The target is an anti-sigma factor antagonist from Streptomyces.

Target sequence: MDIDHTRLRPSHTERVVGGTTVVEVRGEIDIFTAVPLLARLDILTAGGRPDVVLDLRPVIFIDCSGLRLLCRTRNRVLARQGRLRLVTGSRRFLRVLRAVRLAGVFEIHPDLPTALFGSVRQNEVQDEVQGEVSATAG

Starting minibinder sequence: GELSPAAKRAIRETMKASYGELEQIAAEDPDAESRARARELARRVKEAIEGPVTTESAREYKDLARRLLFLYLDIYDRRLRAAQ

Modelled complex:
Amino acid sequence: MDIDHTRLRPSHTERVVGGTTVVEVRGEIDIFTAVPLLARLDILTAGGRPDVVLDLRPVIFIDCSGLRLLCRTRNRVLARQGRLRLVTGSRRFLRVLRAVRLAGVFEIHPDLPTALFGSVRQNEVQDEVQGEVSATAG
Amino acid sequence: GELSPAAKRAIRETMKASYGELEQIAAEDPDAESRARARELARRVKEAIEGPVTTESAREYKDLARRLLFLYLDIYDRRLRAAQ
Repeated sequence: MDIDHTRLRPSHTERVVGGTTVVEVRGEIDIFTAVPLLARLDILTAGGRPDVVLDLRPVIFIDCSGLRLLCRTRNRVLARQGRLRLVTGSRRFLRVLRAVRLAGVFEIHPDLPTALFGSVRQNEVQDEVQGEVSATAG
Repeated sequence: GELSPAAKRAIRETMKASYGELEQIAAEDPDAESRARARELARRVKEAIEGPVTTESAREYKDLARRLLFLYLDIYDRRLRAAQ
């Protein structure tokens, strides 16, 4: 049994950061999750010079359907003079890329600030980890 | 629930791409066991392509897509050992 509520609902979120579209993907990327994600990525990359970051850190498994999604998205982005970046530090994911002869094909970054800002130091901006709301507001 | 026409087309395209990859392995891999595994998986994917795309056939393809990935990993590990 692999189904829960998330299999039938989007397992990704989208937001825009400084003109870059960031798509965070969670869980498994298989035929059931890759198809809705593909539909969104095709829309997000339909315009000129698409600028997309796929944050794959919450991904725990990807099969050949998911890998094909990544390749299709990359091909669409490059054809439109855009940029596709992946965020992952997973040694397992990198091994999968080597096994399917995709080593070196993608621009890969270990974390989101590095992907978005490159050599700009954005690590001092950690506000999203501040879950404590006005605990002092009593 | 049910698959939209666009989803069915995307699934069918993915199935066809997997079939092509499996046929290439079946034809070209130096290891006989890998060729045989690829041939059997290709047969199953082709059957899925020839029928209507349903939730059931997509679930069958999910299993085949996992097996294809593991086949790639086995081939890669074998090549690494042979190069040692």

All structures and binding effects described here were predicted by computation, not measured in a laboratory.

The first variant, R66M/D77N, changed two charged residues in the binder's third helix. R66 formed a salt bridge with target E28 and lay against target F61, while D77 paired with target R95. The predicted outcome was a large loss of affinity. M66 only grazed F61, and N77 made no lasting contact. Neutral side chains cannot form salt bridges, which probably mattered, though the two effects could not be separated. The starting design remained the reference, the design to beat.

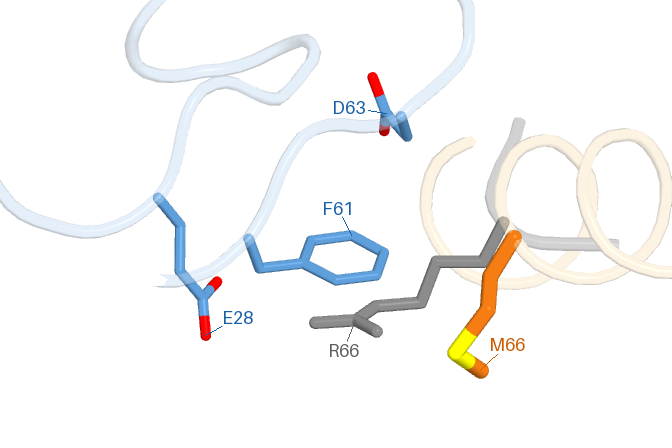
R66M is shown with target E28, F61 and D63, with the old side chain in gray, the new one in orange and target residues in blue. These views use one predicted model apiece and draw its polar contacts as dashes; the text follows the consensus of the predictions, so the two can differ.

I11R/L73Y replaced I11, in the binder's first helix, which rested on target I31 and V35, and L73, in the third, which rested on target V96 and A99. Against the reference, predicted binding was far weaker. The variant could not be placed reliably on the target. A charge on one greasy patch or a bulky ring on the other could have been responsible.

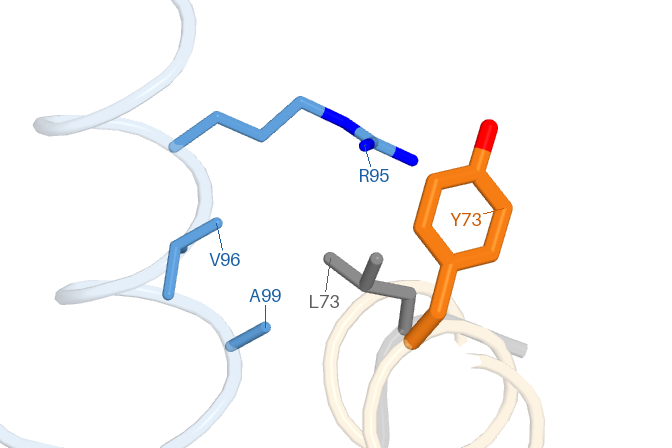
L73Y is overlaid on the earlier design's pose, with target R95, V96 and A99.

Y76D changed a third-helix tyrosine that hydrogen-bonded to target R98 and leaned on R98 and A99. For this variant, predicted binding was higher. D76 formed salt bridges with target R95 and R98 and still touched A99. Binder L69 also reached target V96, and binder L73 reached R95. A carboxylate probably suited this arginine-rich stretch better than an aromatic ring. Y76D became the reference.

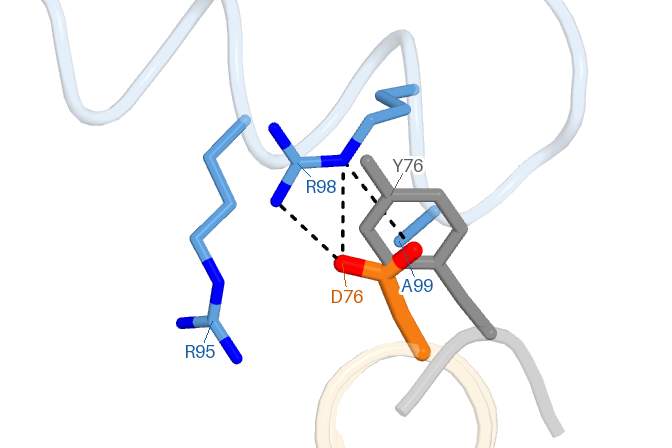
Y76D is shown with target R95, R98 and A99.

R66L altered only the arginine that met E28 and F61 in the target's loops. In this variant, modelled recognition of the target was far poorer, and no dependable pose emerged. Like methionine, leucine offered a hydrophobic surface but no charge, suggesting that this site beside an acidic loop needed arginine's long, positive side chain. The change was dropped.

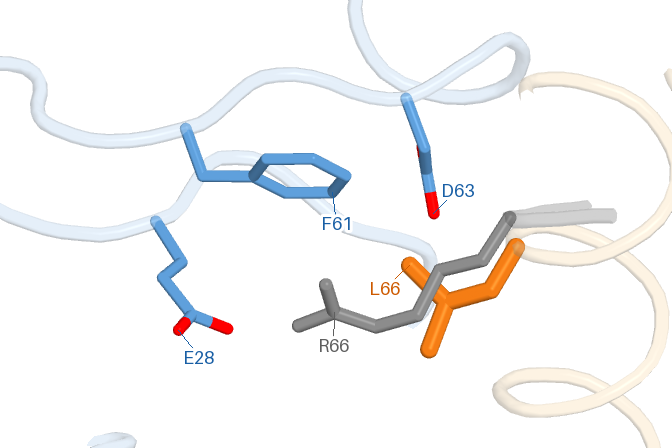
R66L is overlaid on the earlier design's pose, with target E28, F61 and D63.

A10V/T55I enlarged two marginal residues: A10 in the first helix just brushed target V35, and T55 in the third brushed target F32. The prediction was a gain of affinity. V10 settled against target V35 and L38, while I55 still hardly reached F32. Extra hydrophobic packing by valine was a plausible reason, but neither change was tested alone. Both entered the reference.

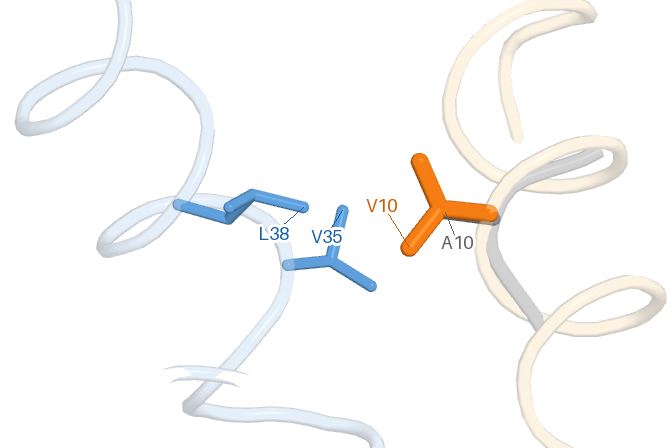
A10V is shown with target V35 and L38.

I11V/D76P changed I11, which lay against target I31, and D76, which paired with target R98 and touched A99. Relative to the reference, binding was computed to be much weaker, with no trustworthy placement of the binder. Valine shortened a packing side chain, while proline removed a charge and tends to disrupt helices. Either could have contributed, and neither was kept.

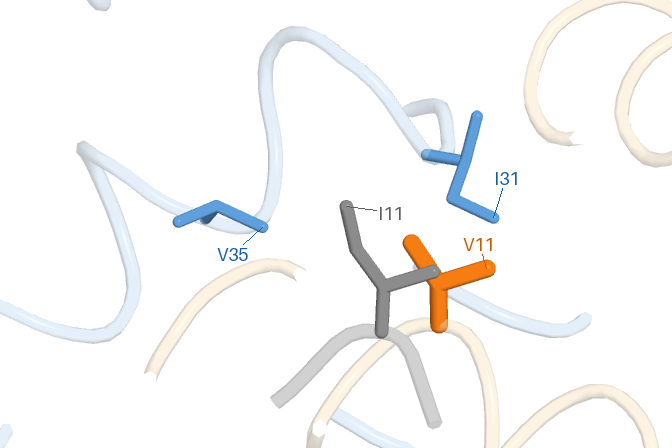
I11V is shown with target I31 and V35.

E21Y replaced a first-helix glutamate that formed a salt bridge with target R68. Here, predicted binding was lower. Y21 found no stable partner, and R68 lost contact with binder A17 while gaining a hydrogen bond from binder T14. That bond apparently did not make up for the charge pair, so E21 stayed.

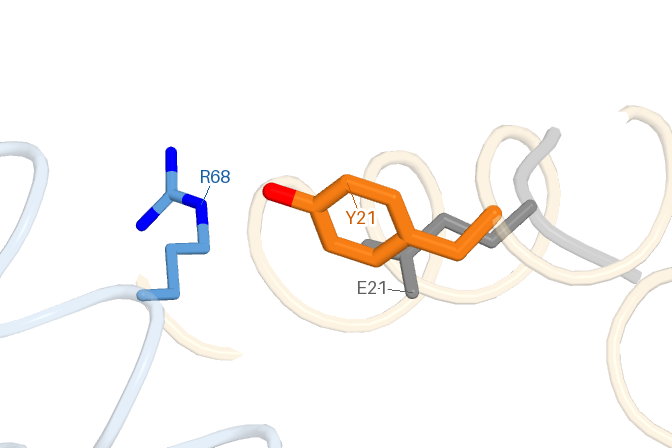
E21Y is shown with target R68.

L73A/R79W changed two third-helix residues: L73, which sat against target R95 and V96, and R79, which lay near the like charge of target R101. In this variant, predicted recognition was far poorer, and the pose was too uncertain to read. Any relief of repulsion was evidently outweighed, perhaps by lost leucine packing or by the bulk of tryptophan. The reference was unchanged.

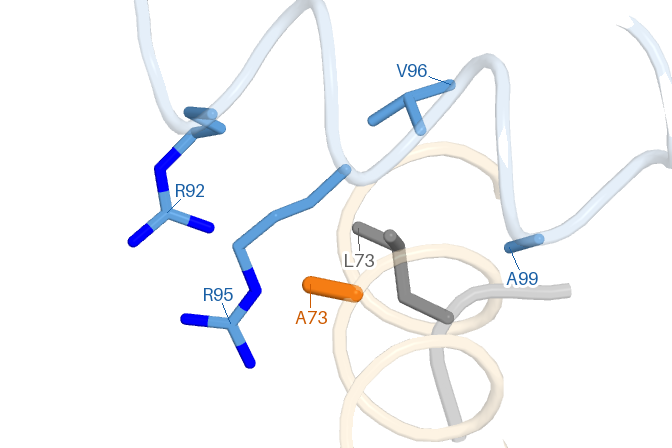
L73A is shown with target R92, R95, V96 and A99.

A58I/R66G changed A58, in the third helix against target F32, and R66, which in this reference touched target F61 without the E28 salt bridge. The predicted result was a loss of affinity. I58 reached both I31 and F32, but G66 only skimmed target D63. Binder L69 lost F61, while binder K62 picked up a salt bridge to E28. Given R66L, removing the arginine was the likelier cause, although the contacts did not clearly explain why this loss was milder. The pair was discarded.

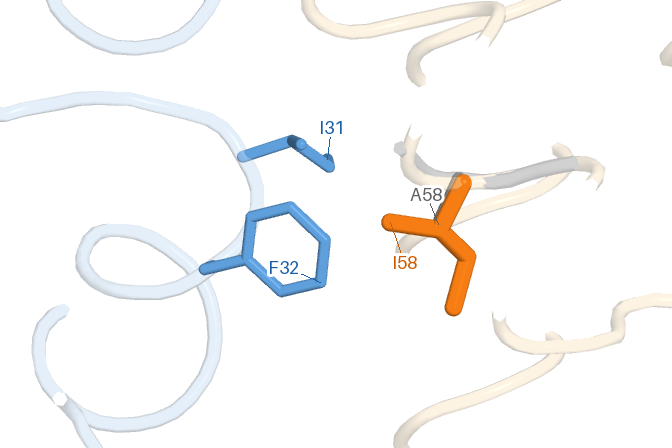
A58I is shown with target I31 and F32.

S18G/E56A changed S18, a first-helix residue in faint contact with target R68, and E56, a third-helix residue with no consistent partner. Compared with the reference, predicted binding was roughly equivalent. Neither new residue engaged the target, suggesting there had been little to lose. Neither was adopted.

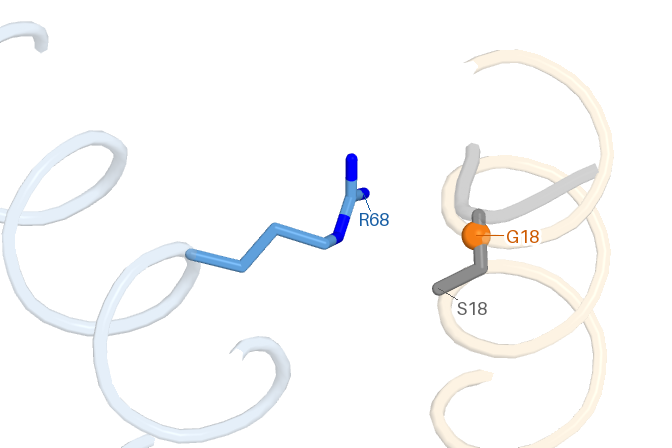
S18G is shown with target R68.

S18G/K62R combined the same serine change with one at K62, in the third helix, which lay against target D30 and F32 and formed a salt bridge with D30. For this pair, modelled binding held about steady. G18 again made no lasting contact, and R62 reproduced the lysine's interactions, so either long, positive side chain seemed to serve. The reference stood.

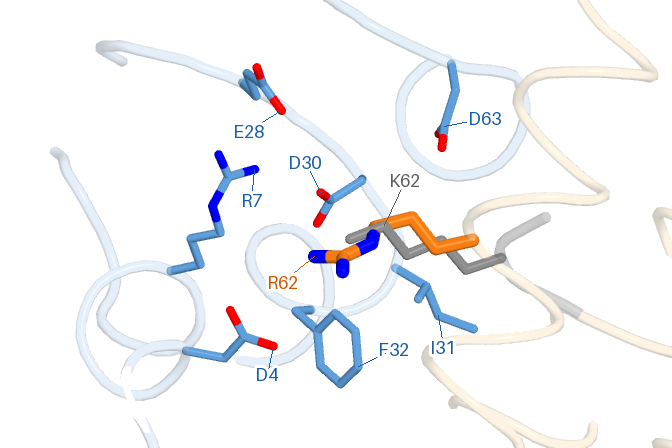
K62R is shown with target D4, R7, E28, D30, I31, F32 and D63.

T14D/Y72H changed T14, in the first helix against target I31 and S65, and Y72, in the third against target C64 and V100. In this variant, predicted recognition was better. D14 kept the threonine's contacts and added a hydrogen bond to S65 and a salt bridge with target R68, which also gained a hydrogen bond from binder S18. H72 touched target A99 and V100. Binder V10 lost target L38, and binder A65 lost target D63. The polar network around R68 offered a likely explanation, and both changes joined the reference.

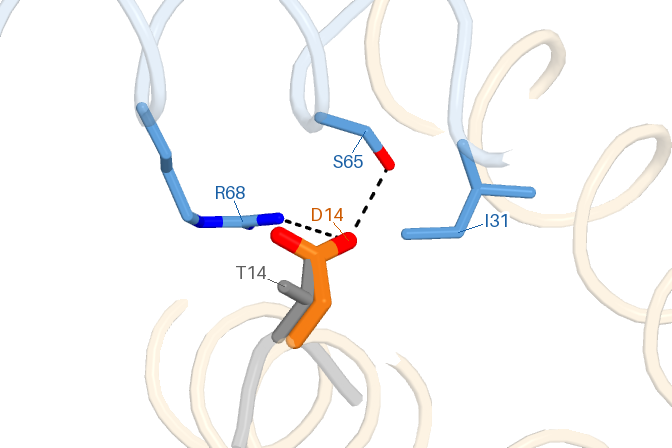
T14D is shown with target I31, S65 and R68.

E2D/H72Y shortened a binder loop residue with no regular target contact and restored tyrosine where H72 met target A99 and V100. The prediction was essentially no change in affinity. D2 remained uninvolved, and Y72 touched target C64 as well as A99 and V100. Since reversing Y72H cost nothing evident, T14D had probably supplied the preceding gain. The reference was retained.

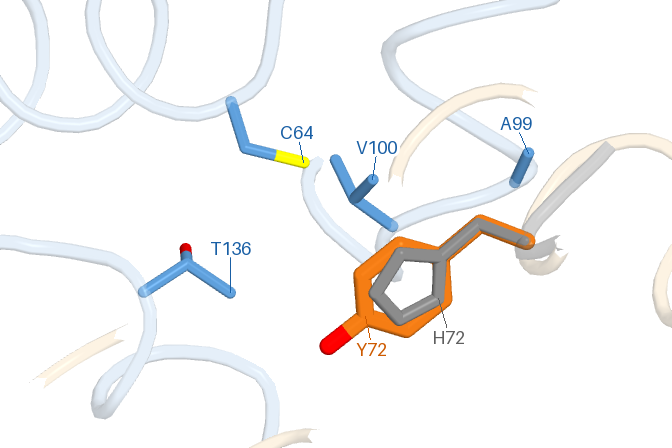
H72Y is shown with target C64, A99, V100 and T136, with the old binder overlaid on the new pose.

K62R/H72Y changed the lysine that met target D30 and F32 and the histidine that met target A99 and V100. Against the reference, computed binding was about equivalent. R62 preserved the D30 salt bridge, Y72 added target C64, and binder R66 regained its salt bridge with target E28. The extra contacts brought no clear benefit, and the variant was set aside.

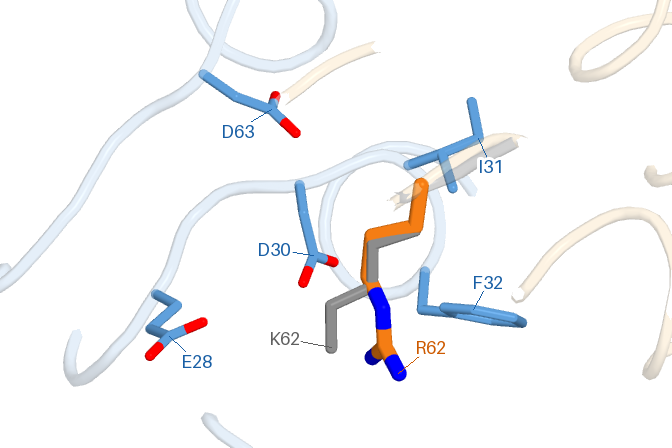
K62R is shown with target E28, D30, I31, F32 and D63.

K62E/L68K reversed the charge facing target D30 and put a charge in place of third-helix L68, which rested on target C64. For this variant, predicted binding was lower. E62 still touched D30 and F32, but it lost the salt bridge and sat near the target's acidic E28, D30 and D63. K68 kept C64 but approached target R68. Repulsion at either site could explain the loss, and neither change was carried forward.

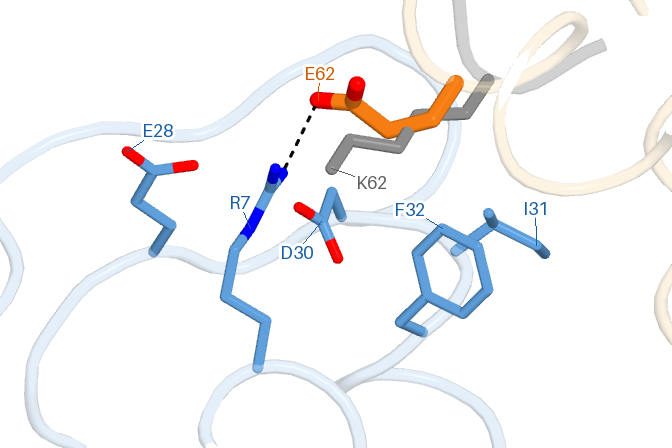
K62E is shown with target R7, E28, D30, I31 and F32.

A58V enlarged the alanine resting on target F32. In this variant, modelled recognition was intact, at about the reference level. V58 touched both I31 and F32, while binder V10 lost target V35, so one hydrophobic contact may simply have offset another. The change was not kept.

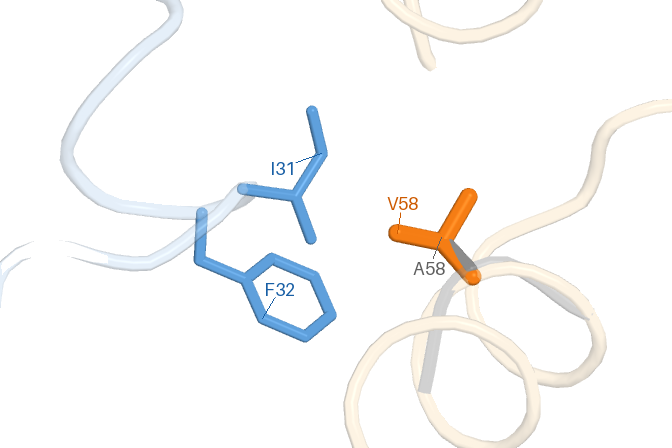
A58V is shown with target I31 and F32.

The best design overall was A10V/T14D/T55I/Y72H/Y76D. It was predicted to bind far better than the starting design, with a confidently modelled interface.

Final minibinder sequence: GELSPAAKRVIREDMKASYGELEQIAAEDPDAESRARARELARRVKEAIEGPVTIESAREYKDLARRLLFLHLDIDDRRLRAAQ

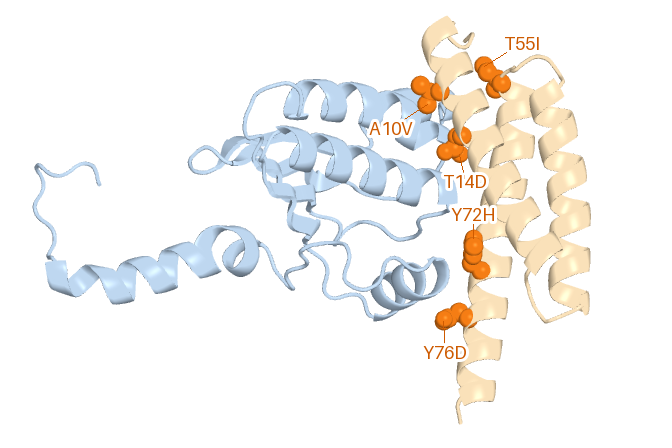
The whole final complex is shown with the target in pale blue, the binder in pale orange and side chains that differ from the start as orange spheres.

The predictions favored a binder whose first and third helices matched the target's charges around a hydrophobic center. Acidic residues suited the target's arginines: binder D14 and E21 at R68, D76 at R98 and D77 at R95, with the clearest support for positions 21 and 76. The target's acidic loops favored positive partners, namely lysine or arginine at binder position 62 and arginine at 66.

Hydrophobic contact came from binder V10 and I11 on target V35, I11 and Y61 on target I31, L68 and L69 around target C64 and F61, and L73 on target V96. Binder position 58 accepted alanine or valine against target F32, and position 72 accepted histidine or tyrosine against target V100.

The predictions argued against removing R66, replacing E21 with an aromatic residue, or placing like charges face to face, although binder R79 remained near target R101. Changing I11 or L73 and putting proline in the third helix also looked risky, but those changes were only tested in pairs.